# Mutating a nanobody against a DnaA C-terminal domain-containing protein

The target was a chromosomal replication initiator DnaA C-terminal domain-containing protein from Pseudomonadota.

Target sequence: MKEYIFKQYTENICTHLGIESSDLFVKSREAGVVEARQLLFYLCHDKRQMKFTEIKSYADKVGLVQDVSNIAHAVHSFKAKVDKDPDLLHIIQKLNKIEH

Starting nanobody, numbered sequentially along the chain: EVQLLESGGGLVQPGGSLRLSCAASGRTISNLALAWFRQAPGKERELVSEIISSGYTYYADSVKGRFTISRDNSKNTLYLQMNSLKPEDTAVYYCNADYIDDGEIIDYWGQGTLVTVSS

All structures and binding outcomes here were computed predictions, not measurements.

## Trial 1: Y58W and I105V

Binder Y58 in CDR2 lay against target H45 and F52, while I105 in CDR3 touched target T53, E54 and S57. The variant was predicted to gain affinity over the starting design and became the running best.

W58 kept both partners, V105 retained only E54, and binder D107 gained a salt bridge to target K51. The larger indole ring may have covered its partners better, although this trial could not separate the mutations.

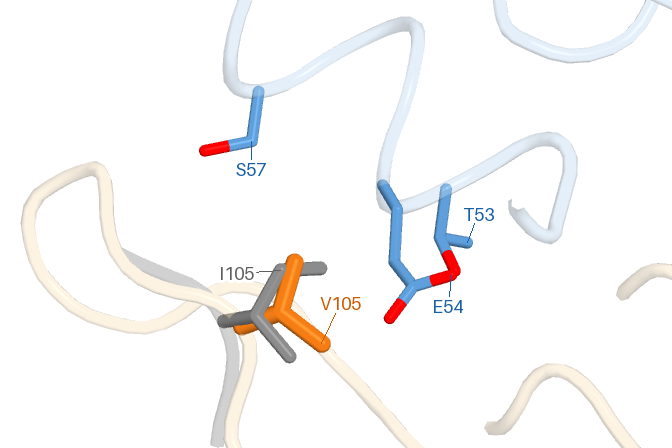
I105V beside target T53, E54 and S57, with the old side chain gray, the new orange and target residues blue. Here and below, any dashes link polar atoms that lie close in one sampled model; only those that persist from model to model count as bonds in the text.

## Trial 2: E50W and W58N

Binder E50 in CDR2 touched target K51 and F52 and hydrogen-bonded to H45 and the F52 backbone. Binder W58 covered target H45 and F52. The model indicated a much poorer binder than the running best, and the pair was discarded.

No reliable binding mode emerged. Replacing a carboxylate with a bulky ring, removing the aromatic surface at 58, or both could have been responsible.

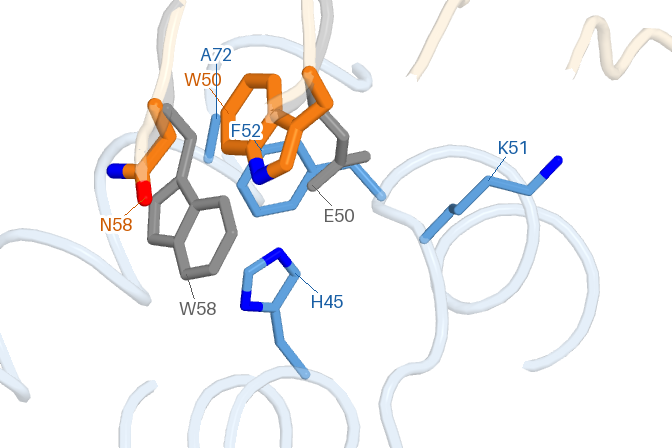
E50W and W58N overlaid on the earlier pose, near target H45, K51 and F52.

## Trial 3: E50M and I52R

Binder E50 supplied two hydrogen bonds, and its CDR2 neighbor I52 nestled against target F52, V68 and S69. Predicted binding was far looser, and neither mutation was kept.

The variant could not be placed with confidence. Methionine cannot reproduce glutamate's hydrogen bonding, and arginine would bring charge to a largely nonpolar patch, so either might have disrupted the fit.

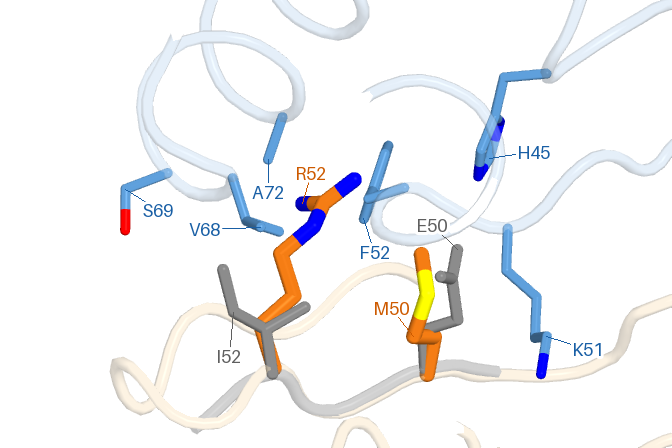
E50M and I52R overlaid on the earlier pose, near target H45, F52, V68 and S69.

## Trial 4: N96Y and I100Q

In the binder's CDR3, N96 hydrogen-bonded to target K51, and I100 rested on target K56 and S57. Compared with the running best, the pair produced much looser modelled binding and was dropped.

The resulting pose was uncertain. Tyrosine may have crowded the lysine's surroundings, while polar glutamine may have replaced isoleucine's packing poorly.

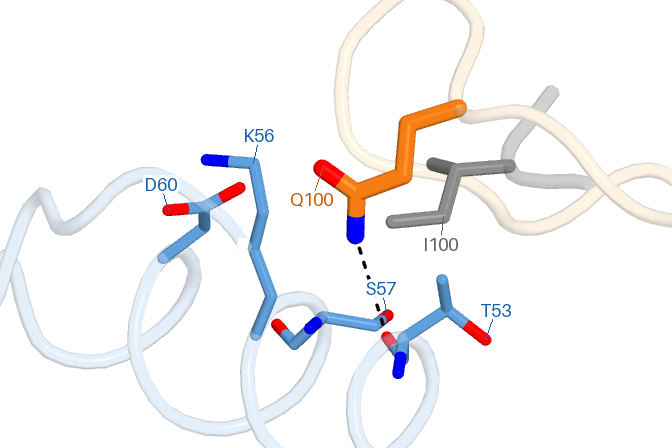
I100Q with target T53, K56, S57 and D60.

## Trial 5: E50Y and D107E

Binder E50 bonded to target H45 and F52, while D107 in CDR3 paired with target K51 close to the like-charged E54. With these mutations, the modelled binder appeared to hold the target far less tightly, and both were rejected.

There was no dependable pose to inspect. All three E50 replacements had now ended this way, suggesting that the glutamate mattered, though each came with a second mutation.

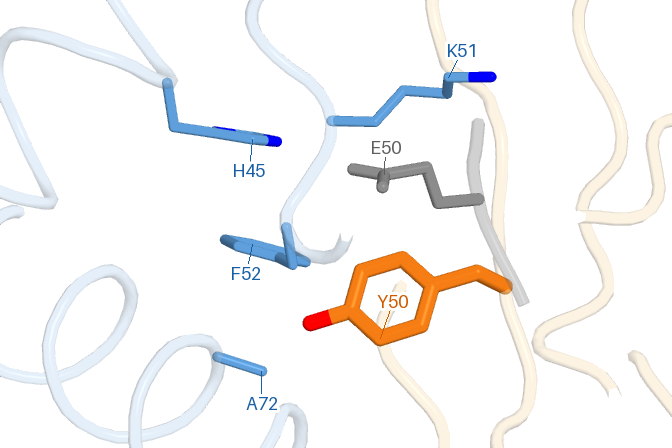
E50Y with target H45, K51, F52 and A72.

## Trial 6: I100V

Binder I100, which touched target K56 and S57, was shortened by one carbon. The variant was predicted to bind much less tightly than the running best, so isoleucine stayed.

Valine lost both contacts and only grazed target T53. The position apparently needed enough reach to meet the target helix, where a lysine's hydrocarbon stem can offer a packing surface.

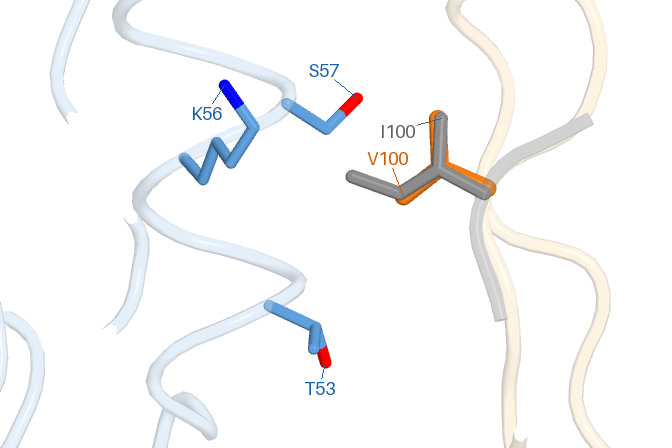
I100V with target T53, K56 and S57.

## Trial 7: Y56S and W58Y

Binder Y56 in CDR2 leaned on target F52 and A72, and W58 on target H45 and F52. The variant was expected to lose affinity and was set aside.

Y58 kept its partners, but S56 scarcely reached A72. Binder T57 gained a backbone hydrogen bond to target H76, while binder S54 lost its bond to target S69. Reduced nonpolar coverage from two smaller side chains was a plausible cause.

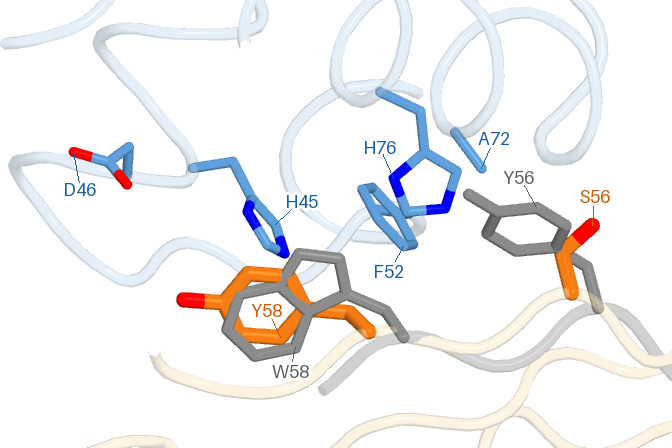
Y56S and W58Y with target H45, F52, A72 and H76.

## Trial 8: Y56F and I100V

Binder Y56 contacted target F52 and A72, and I100 contacted target K56 and S57. The prediction was a poorer binder than the running best, which remained unchanged.

F56 preserved the ring's contacts, while V100 again just brushed target T53. The loss was milder than with I100V alone, suggesting that the hydroxyl at 56 was dispensable or even unfavorable.

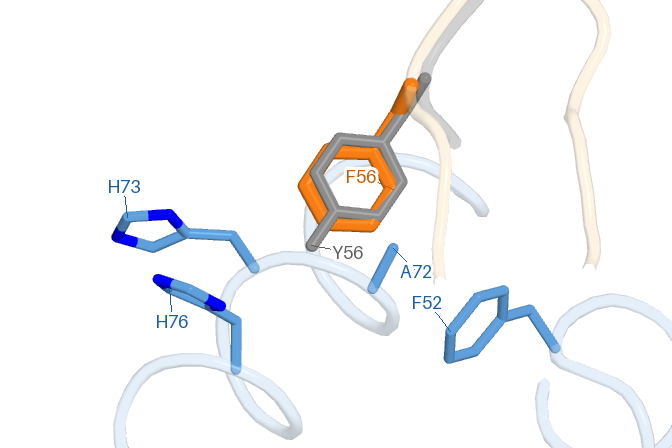
Y56F with target F52, A72, H73 and H76.

## Trial 9: W58F and I100F

Phenylalanine replaced both binder W58, on target H45 and F52, and binder I100, on target K56 and S57. Computed binding was looser, and the pair was not retained.

Those contacts all survived, and binder F100 and V105 each added target T53. The contacts did not explain the loss, although a smaller ring at 58 or an awkward shape at 100 might have contributed.

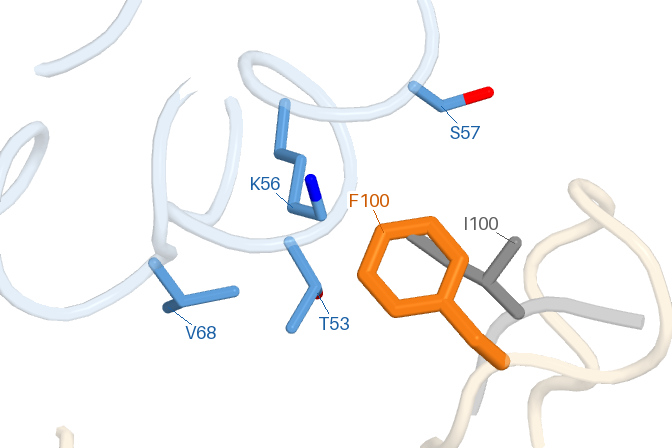
I100F with target T53, K56, S57 and V68.

## Trial 10: A35E and S54D

Binder A35 in CDR1 had no consistent target contact, while S54 in CDR2 hydrogen-bonded to target S69. Together the mutations produced tighter predicted binding, and both entered the running best.

D54 kept the bond, and E35 reached target K51. Binder V105 regained target T53, although binder E50 and I52 lost packing against target K51 and F52, respectively. Added negative charge near the lysine may have helped, even though E35 made no modelled salt bridge.

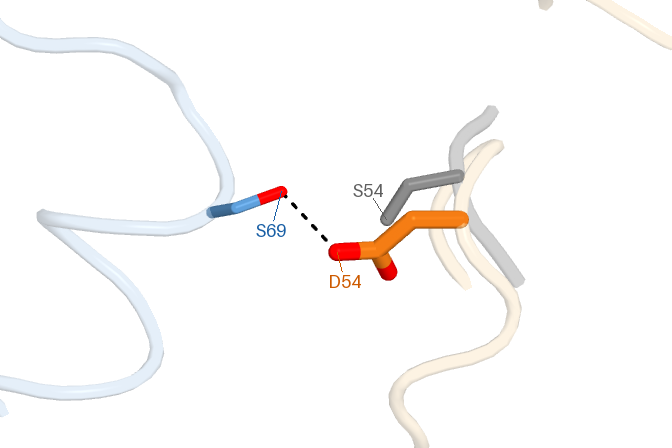
S54D with target S69.

## Trial 11: G103H and D107I

In CDR3, the backbone of binder G103 hydrogen-bonded to target S57, and D107 formed a salt bridge with target K51. With this pair, the binder appeared much weaker in the model, so neither was adopted.

H103 kept the backbone bond and added a hydrogen bond to target D60, but I107 lost the salt bridge and binder I100 slipped off S57. The lost charge pairing, or loop strain from replacing glycine, may have outweighed the new bond.

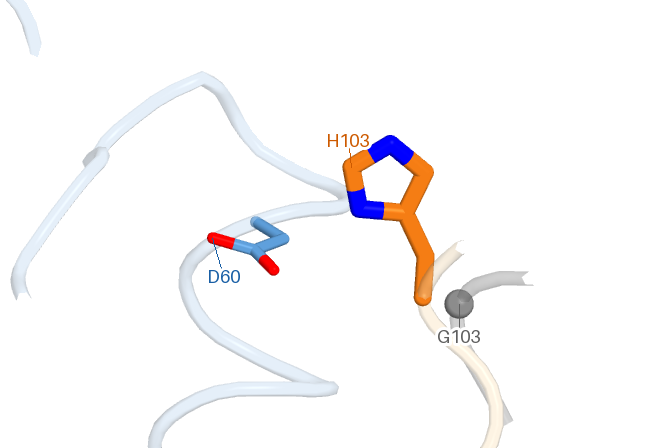
G103H with target D60.

## Trial 12: E35N and I52Y

Binder E35 lay against target K51, and I52 against target V68 and S69. The variant was computed to bind far less tightly than the running best and was discarded.

N35 hardly reached K51. Binder Y52 hydrogen-bonded to the backbone of target F52, while binder E50 lost that bond. Binder D54 also lost its bond to S69, and W58 its contact with target F52. The bulky tyrosine seemed to displace its neighbors, although the change at 35 could have shared the blame.

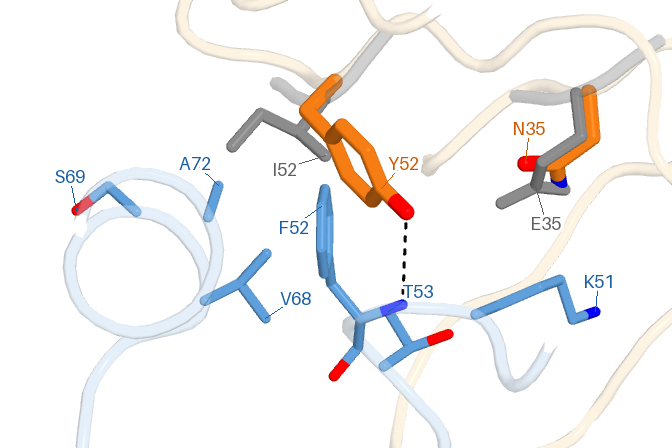
E35N and I52Y with target K51, F52, V68 and S69.

## Trial 13: E35D and I52V

Binder E35, on target K51, and I52, on target V68 and S69, were each shortened by one carbon. The variant was predicted to lose affinity, and the longer residues stayed.

D35 made only marginal contact with K51, and V52 exchanged target S69 for F52. Because charge and hydrophobic character were preserved, length probably mattered at one or both positions.

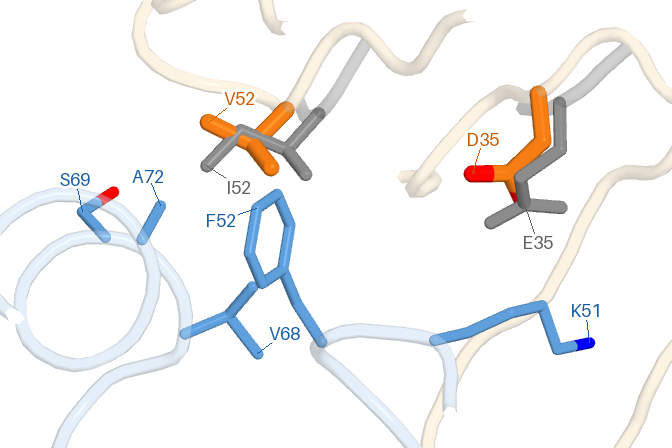
E35D and I52V with target K51, F52, V68 and S69.

## Trial 14: Y56I

The ring of binder Y56 rested against target F52 and A72. Isoleucine gave a better predicted binder, which became the running best.

I56 instead touched target S69 and H73. Target H76 gained both a backbone hydrogen bond from binder T57 and packing from binder W58. Removing the ring probably let CDR2 settle toward H76. The T57 bond had also appeared with serine in trial 7, but serine offered little packing of its own.

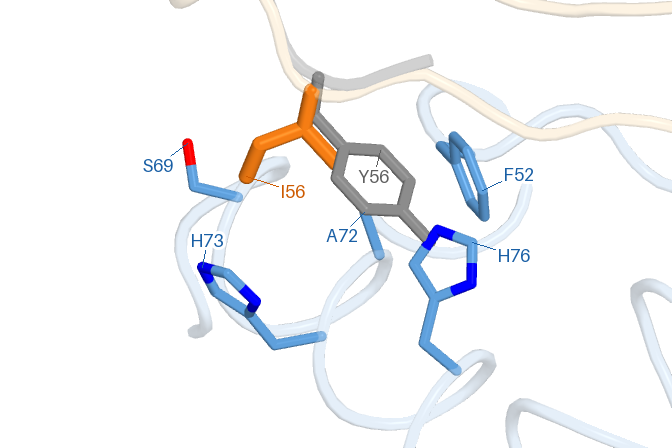
Y56I with target F52, S69, A72, H73 and H76.

## Trial 15: D54A and N96Y

Binder D54 hydrogen-bonded to target S69, and binder N96 to target K51. Modelled binding was far looser than for the running best, and the pair was rejected.

A54 lost its bond. Y96 still bonded to K51 and also pressed against it, but binder D107 lost its salt bridge and V105 its contact with target T53. As suspected in trial 4, tyrosine may have crowded the lysine site, here compounded by the missing S69 bond.

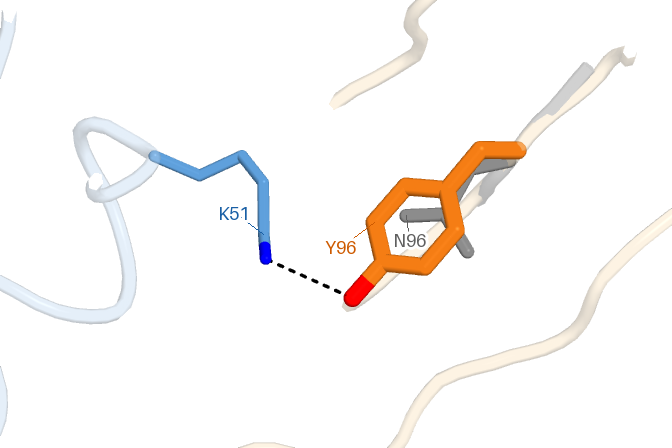
N96Y with target K51.

## Trial 16: D98S and V105R

Binder D98 in CDR3 formed a salt bridge with target K51 and a hydrogen bond with T53, while binder V105 touched target T53 and E54. Against the running best, the mutations produced much looser computed binding and were dropped.

Neither new residue held a stable contact, and binder I56 and I100 also lost packing. Removing an acid and adding a long cation near K51 probably unsettled the wider interface, though their separate effects were unknown.

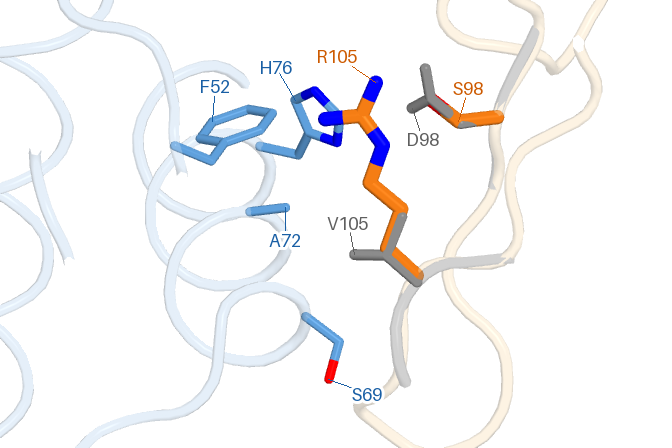
D98S and V105R, with the old binder overlaid on the new pose and target F52, S69, A72 and H76 drawn.

## Trial 17: W58Y

Binder W58 now spanned target H45, F52 and H76. With the original tyrosine restored, the modelled binder appeared to bind less tightly, so tryptophan stayed.

Y58 retained H45 and F52 but missed H76. This single mutation isolated the benefit of tryptophan, probably its broader surface, in agreement with trials 1, 7 and 9.

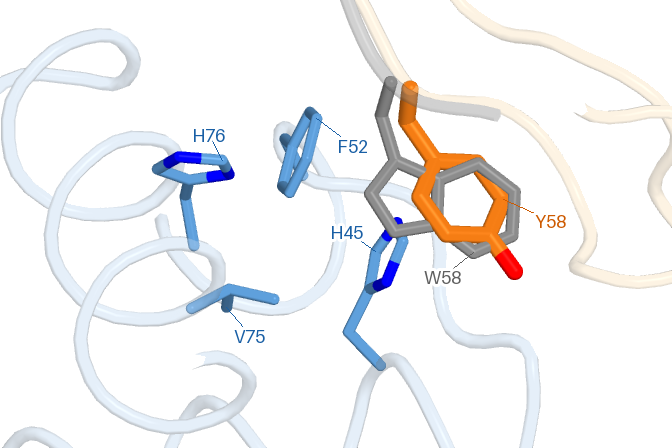
W58Y with target H45, F52, V75 and H76.

## Trial 18: D54S

Binder D54, hydrogen-bonded to target S69, was returned to serine. The variant was predicted to bind about as tightly as the running best, which kept D54.

Serine made the same bond, and binder I52 regained target F52. Charge at 54 therefore seemed unnecessary, pointing to A35E as the likelier source of the gain in trial 10.

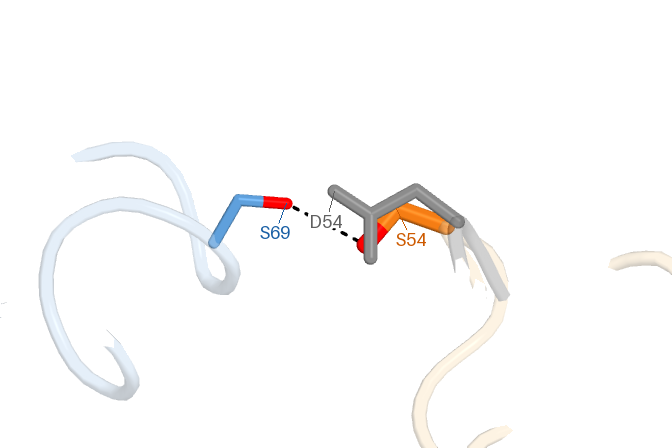
D54S with target S69.

## Trial 19: D54L

Leucine replaced binder D54, the hydrogen-bond partner of target S69. The variant was expected to lose affinity and was not kept.

L54 only skimmed S69, and its side chain could form no hydrogen bond. Together with the alanine and serine variants, this suggested a need for a small polar residue.

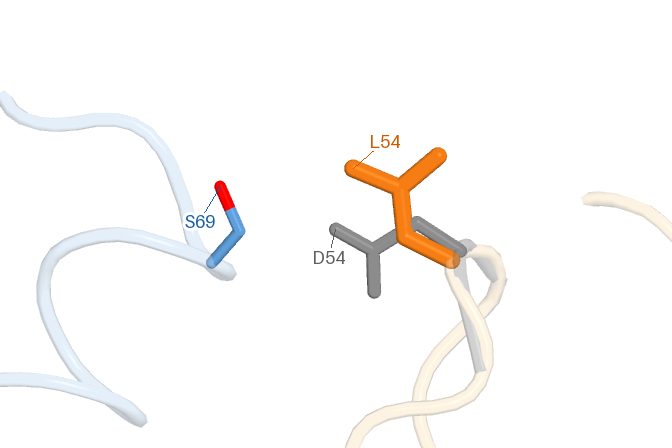
D54L with target S69.

## The final design and what the target favors

The overall best design came from trial 14 and carried A35E, S54D, Y56I, Y58W and I105V. It was predicted to bind far better than the starting nanobody, with a confidently modelled interface.

Final sequence: EVQLLESGGGLVQPGGSLRLSCAASGRTISNLALEWFRQAPGKERELVSEIISDGITWYADSVKGRFTISRDNSKNTLYLQMNSLKPEDTAVYYCNADYIDDGEVIDYWGQGTLVTVSS

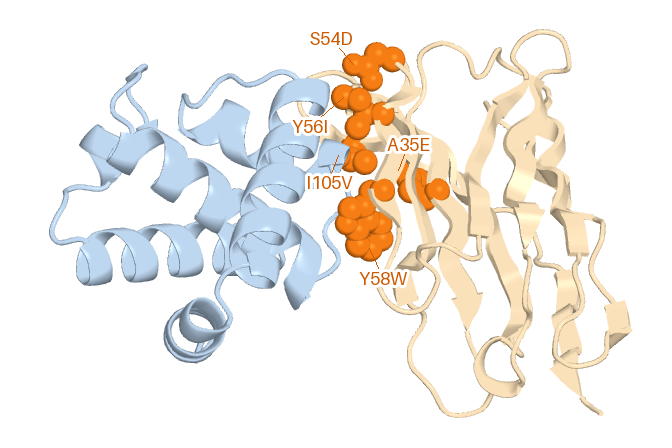
The final complex, with the target pale blue, the binder pale orange and side chains that differ from the start as orange spheres.

The predictions favored an acidic, polar surround for target K51: salt bridges from binder D98 and D107, a hydrogen bond from compact N96, and the reach of glutamate at 35. Beside this site, they favored isoleucine at binder 100 against target T53, K56 and S57, and accommodated valine at 105.

In CDR2, they favored E50 for hydrogen bonds to target H45 and the F52 backbone, isoleucines at 52 and 56 for compact packing, aspartate or serine at 54 for target S69, and tryptophan at 58 across target H45, F52 and H76. Binder F37, L47, D61 and E104 also made contacts but were never varied.

The models argued against removing acids near target K51, adding bulk at binder 50, 52 or 96, shrinking 58 or 100, and making 54 nonpolar. Single mutations supported the preferences at 54, 56, 58 and 100, while the rest were inferred from pairs and remained less certain.